Nanobody variants against a bacterial TusA-related sulfurtransferase

The target is a bacterial TusA-related sulfurtransferase.

Target sequence: MTEILDERGLSCPQPVLDTLKTLPSVQGGKLSVLVDTEAARENVARAAESKGWQLASVDEKDGDYTLHLVKKS

Starting nanobody, numbered sequentially along the chain: EVQLVESGGGVVQPGRSLRLSCAASGFTLSDYGNHWVRQAPGKGLEWIGNILRGGYTFYNPSLKSLVTISRDDSTNTLYLQMNSLRAEDTAIYYCARGDPRRTSMEGLHYWGKGTLVTVSS

All structures and binding effects here are computed predictions, not experimental measurements.

The first candidate makes two swaps in the binder's CDR2, Y56T and F58D. Tyr56 lies against target Arg8, Leu34, Lys61 and Asp64, and Phe58 against target Ile4 and Thr66. Together the swaps are predicted to make the binder far less potent than the starting design, which remains the current lead. No reliable bound arrangement emerges. Placing a carboxylate beside hydrophobic Ile4 is plausibly costly, but this candidate cannot separate the two swaps.

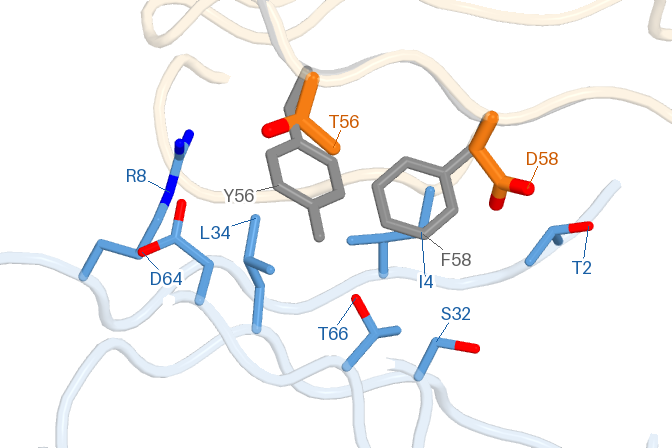
Y56T and F58D overlaid on the earlier pose near target Ile4, Arg8, Leu34 and Thr66, with old side chains gray, new ones orange and target residues blue. Throughout, dashed lines are the polar contacts of just the one model drawn; the text goes by what most predictions agree on, which may be fewer bonds.

Y56R puts arginine in place of the ring that touches target Arg8, Leu34, Lys61 and Asp64. If the binder takes on this swap, its engagement will likely be impaired, so the current lead stays. The complex is too uncertain to assign new contacts. Repulsion from Arg8 and Lys61 may outweigh any attraction to Asp64.

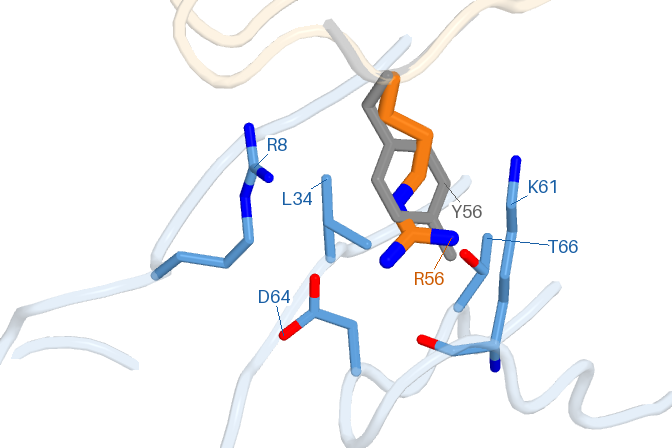
Y56R overlaid on the earlier pose, among target Arg8, Leu34, Lys61 and Asp64.

Y56K offers lysine to the same target residues around binder Tyr56. This variant's engagement likely fades, and tyrosine is kept. Again the binder has no dependable placement. The agreement with arginine suggests that a long, positive side chain suits this spot poorly.

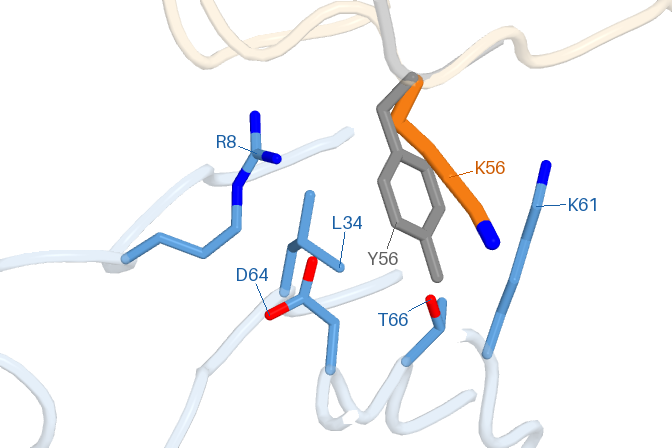
Y56K overlaid on the earlier pose, with target Arg8, Leu34, Lys61 and Asp64.

T103S removes a methyl group in CDR3, where Thr103 touches target Met1 and Ile4 and forms a backbone-to-backbone hydrogen bond with Ile4. The predicted effect on binding is unfavorable, and the swap is dropped. Serine's contacts cannot be read with confidence. Keeping the hydroxyl while losing nonpolar surface may make a poor match for those hydrophobic neighbors.

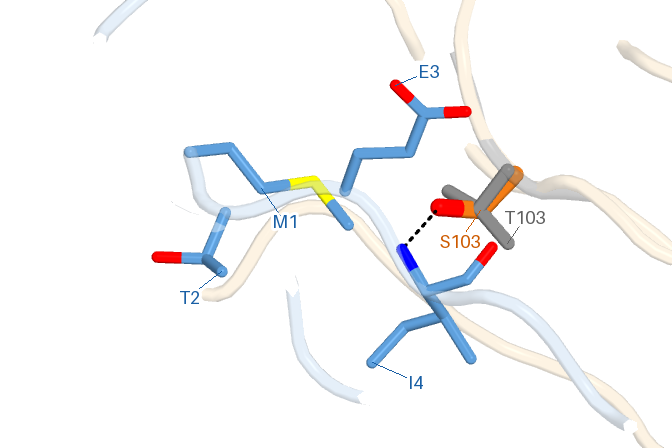
T103S beside target Met1, Thr2, Glu3 and Ile4.

The next candidate combines G54R in CDR2 with R102Y in CDR3. Gly54 has no consistent target contact, while Arg102 forms a salt bridge with target Glu3, touches Thr22 and hydrogen-bonds to Ser25. The pair is predicted to render the binder more potent, and this candidate becomes the current lead. Arg54 forms salt bridges with target Asp36 and Asp64 and rests against Arg8 despite their like charges. Tyr102 hydrogen-bonds to target Glu3 and lies against Glu3, Leu5 and Thr22. Binder Tyr56 meanwhile loses its packing with target Arg8 and Asp64. The gain could come from the new charge pairs, the aromatic packing or both.

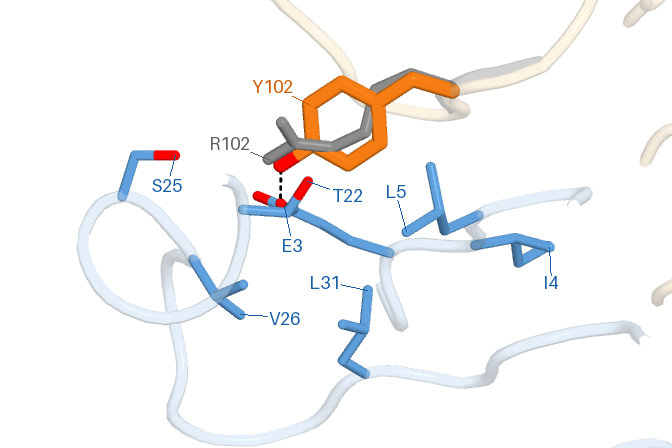
R102Y with target Glu3, Leu5, Thr22 and Ser25.

M105Y changes a CDR3 methionine that touches only target Met1. With this swap, engagement will likely be preserved at about the same level, and the current lead keeps Met105. Tyrosine also touches Met1, while binder Tyr56 loses contact with target Lys61. The target's N-terminus seems to accept either bulky neighbor.

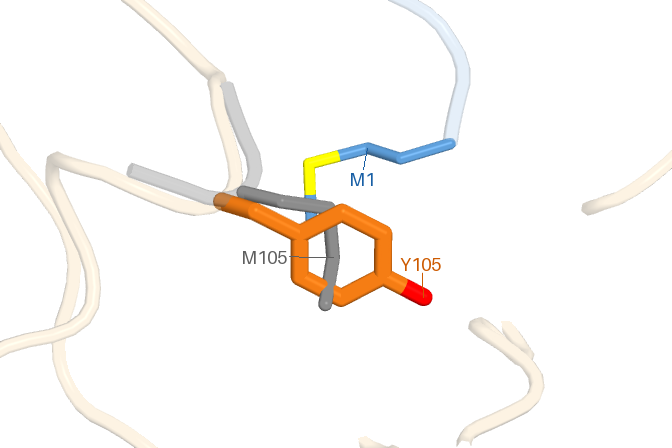
M105Y next to target Met1.

F58P replaces the binder ring that covers target Ile4 and Thr66. The variant's engagement likely falls sharply, so Phe58 stays. No trustworthy complex is obtained. Proline removes the aromatic surface and constrains the backbone, and either change could be responsible.

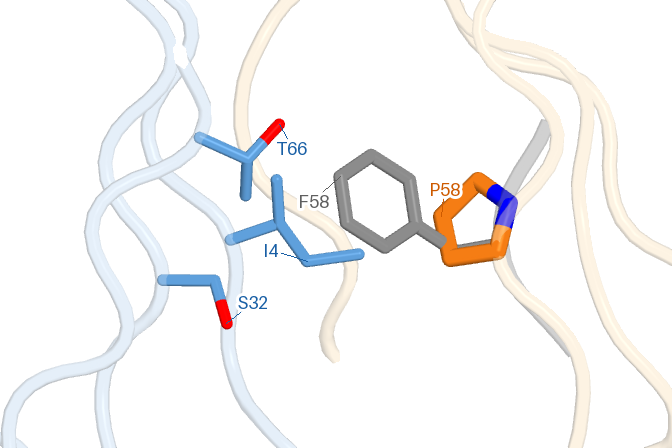
F58P overlaid on the earlier pose, near target Ile4, Ser32 and Thr66.

T103A trims the binder threonine that touches target Met1 and Ile4 and pairs with the Ile4 backbone. The computed effect on binding is favorable, and the swap joins the current lead. Ala103 keeps the hydrogen bond and packing with Ile4 but lets go of Met1, and binder Arg101 loses its packing against target Asp6. These contacts alone do not explain the gain. Since serine fares worse than threonine in the starting design, a small side chain without a hydroxyl may fit best.

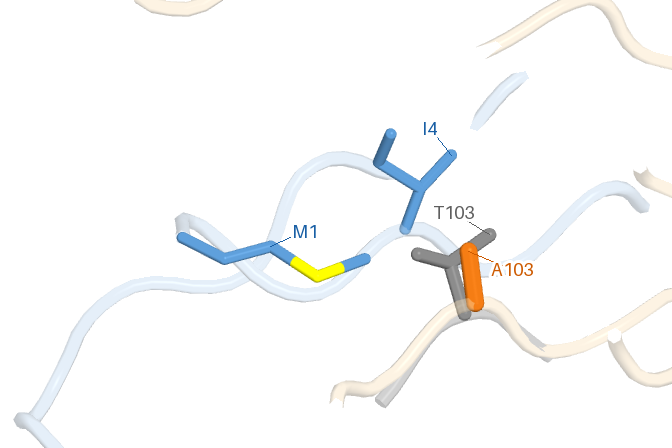
T103A beside target Met1 and Ile4.

A103Y puts a large ring where alanine sits against target Ile4 and bonds to its backbone. The swap is expected to leave the binder far less potent than the current lead, and it is not kept. Tyr103 retains both interactions, and binder Arg101 even regains its packing with target Asp6, so the contacts do not account for the drop. Strain from fitting a ring beside the paired backbones is one possibility.

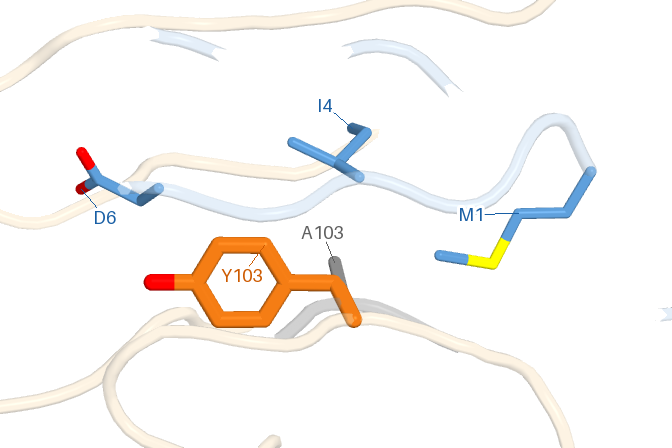
A103Y with target Met1, Ile4 and Asp6.

Y56P and S104M come together. In the current lead, Tyr56 touches target Leu34, Lys61 and Asp64 and hydrogen-bonds to Thr66, while Ser104 in CDR3 rests against target Glu3. If the binder takes on both, its engagement will likely be severely impaired, and neither is carried forward. The binding geometry is unresolved. Proline may distort CDR2, or methionine may crowd Glu3.

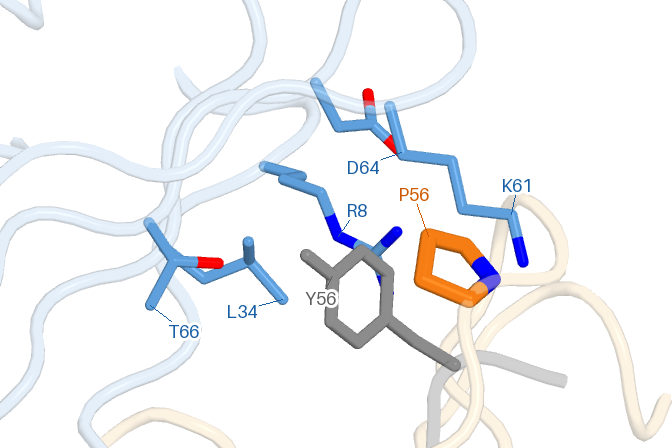
Y56P among target Leu34, Lys61, Asp64 and Thr66.

Another candidate pairs L52D with Y56T in CDR2. Leu52 only grazes target Ile4, Asp6, Arg8 and Leu34, and Tyr56 meets target Leu34, Lys61, Asp64 and Thr66. This variant's engagement likely weakens greatly, leaving the current lead unchanged. Its placement on the target is uncertain. An aspartate near acidic Asp6 and two hydrophobic residues could be costly, though this pair alone does not assign the loss.

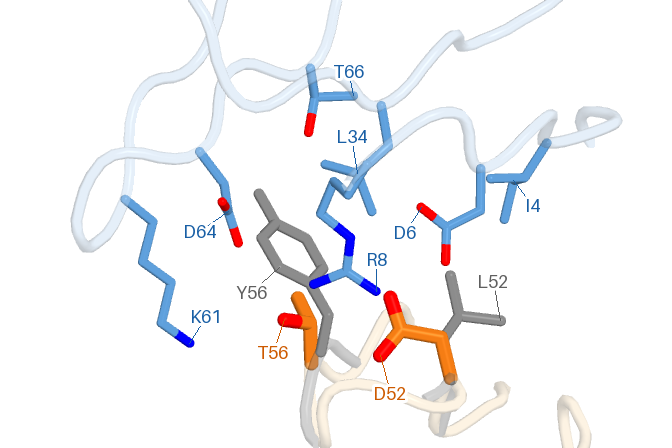
L52D and Y56T overlaid on the earlier pose, near target Ile4, Asp6, Arg8 and Leu34.

L52F with M105K enlarges the leucine that brushes target Ile4, Asp6, Arg8 and Leu34, and puts a charge where Met105 touches target Met1. The prediction for binding is strongly unfavorable, and both swaps are set aside. There are no reliable new contacts to inspect. Phenylalanine may be too bulky, or lysine may be a poor partner for Met1.

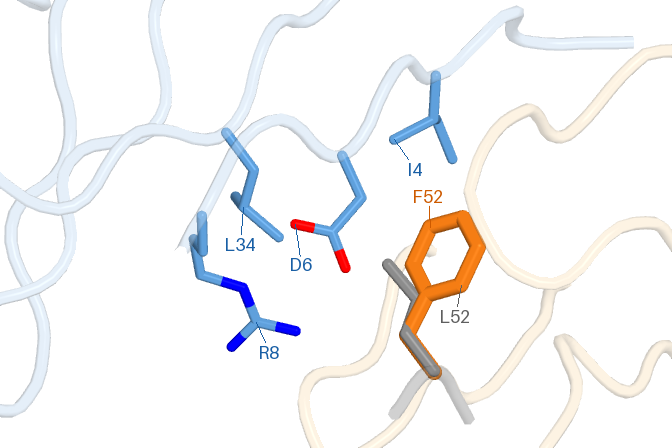
L52F with target Ile4, Asp6, Arg8 and Leu34.

Y56T alone removes the ring that touches target Leu34, Lys61 and Asp64 and hydrogen-bonds to Thr66. It is predicted to make the binder more potent, and it enters the current lead. Thr56 keeps contact with Leu34 and forms a hydrogen bond to target Arg8, which may more than repay the lost contacts. This implicates L52D in the loss seen with L52D and Y56T on the same background. It also casts suspicion on F58D in the first candidate, although that background differs.

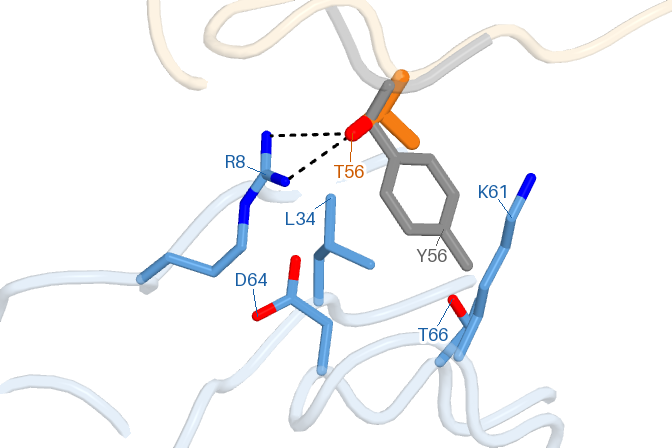
Y56T among target Arg8, Leu34, Lys61, Asp64 and Thr66.

R53S in CDR2 is combined with P100Y in CDR3. Arg53 forms a salt bridge with target Asp6 and backbone-mediated hydrogen bonds with the like-charged Arg8, while Pro100 just brushes Asp6. With both swaps, engagement will likely be greatly reduced, so the current lead stands. Ser53 hardly reaches Asp6, and Tyr100 finds no lasting target contact. Losing the arginine's polar network is a likely cause, but removing proline may also reshape CDR3.

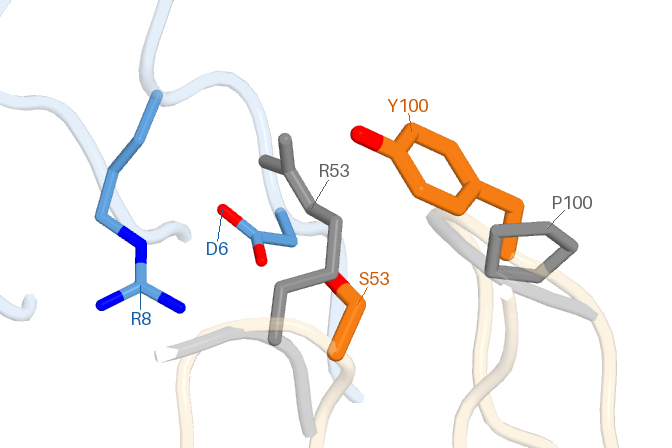
R53S and P100Y near target Asp6 and Arg8.

R101F changes a CDR3 arginine that pairs backbone to backbone with target Asp6, also hydrogen-bonds to the backbones of Asp6 and Arg8, and touches Leu10. The variant's engagement likely remains about steady, and Arg101 is retained. Phe101 keeps only the backbone pairing with Asp6, which suggests that the main chain matters more here than the side chain.

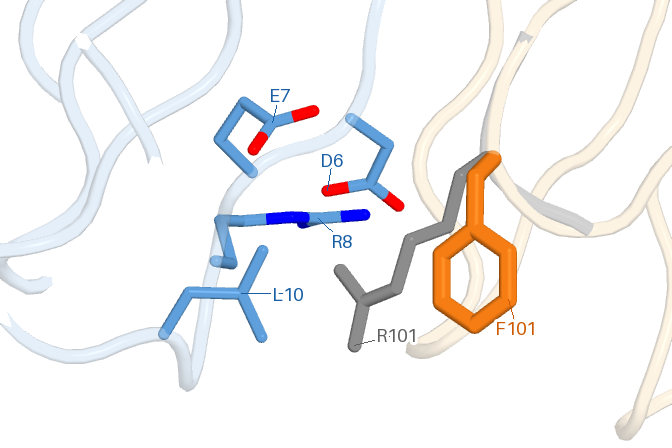
R101F with target Asp6, Glu7, Arg8 and Leu10.

L52T introduces a smaller, polar residue where binder Leu52 now lightly touches target Ile4 and Arg8. The modelled effect on binding is strongly unfavorable, and leucine stays. Thr52 gains a hydrogen bond to Arg8, but binder Arg53 loses its salt bridge with target Asp6 and the bond from its backbone to Arg8. Binder Phe58 also loses contact with target Thr66. Leucine's size and hydrophobic shape may hold these neighbors in position, which would also fit the candidates carrying aspartate or phenylalanine here.

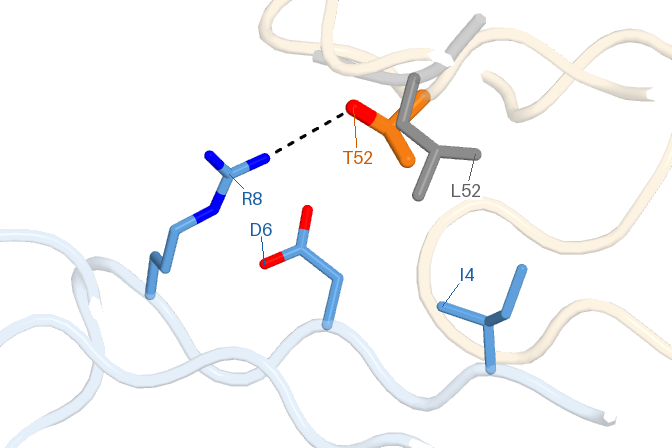
L52T beside target Ile4, Asp6 and Arg8.

The best design overall carries G54R, Y56T, R102Y and T103A. It is predicted to bind far better than the starting design, and its interface is modelled with confidence.

Final sequence: EVQLVESGGGVVQPGRSLRLSCAASGFTLSDYGNHWVRQAPGKGLEWIGNILRRGTTFYNPSLKSLVTISRDDSTNTLYLQMNSLRAEDTAIYYCARGDPRYASMEGLHYWGKGTLVTVSS

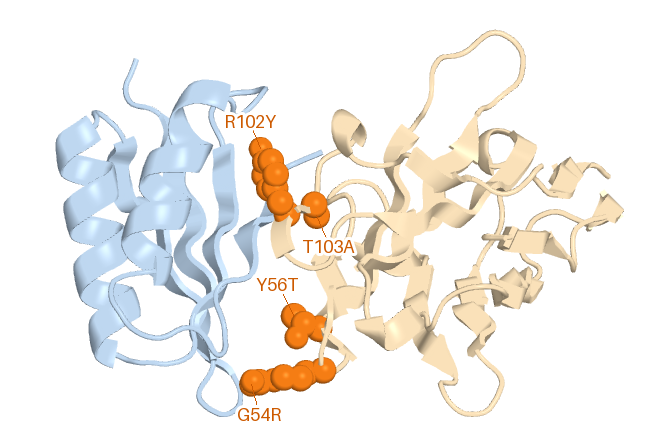
The whole final complex, with the target pale blue, the binder pale orange and the side chains that differ from the start as orange spheres.

For this target, the predictions favor a CDR3 that runs along the target's N-terminal strand, with binder positions 101 and 103 bonded to the backbones of Asp6 and Ile4. Position 103 does best with small, nonpolar alanine, and poorly with serine or tyrosine. There is more freedom at 101, which accepts arginine or phenylalanine, and at 105, which accepts methionine or tyrosine. Tyrosine at 102, against target Glu3, Leu5 and Thr22, is favored jointly with arginine at 54, which reaches target Asp36 and Asp64. Their separate contributions are unknown.

Elsewhere in CDR2, the predictions favor leucine at 52 despite its light contact, arginine at 53 facing target Asp6, threonine at 56 bonding to target Arg8, and phenylalanine at 58 covering target Ile4, Leu34 and Thr66. They argue against long positive side chains at 56, against giving up the ring at 58, and against polar replacements at 52, where a new hydrogen bond can come at the cost of the neighbors' contacts.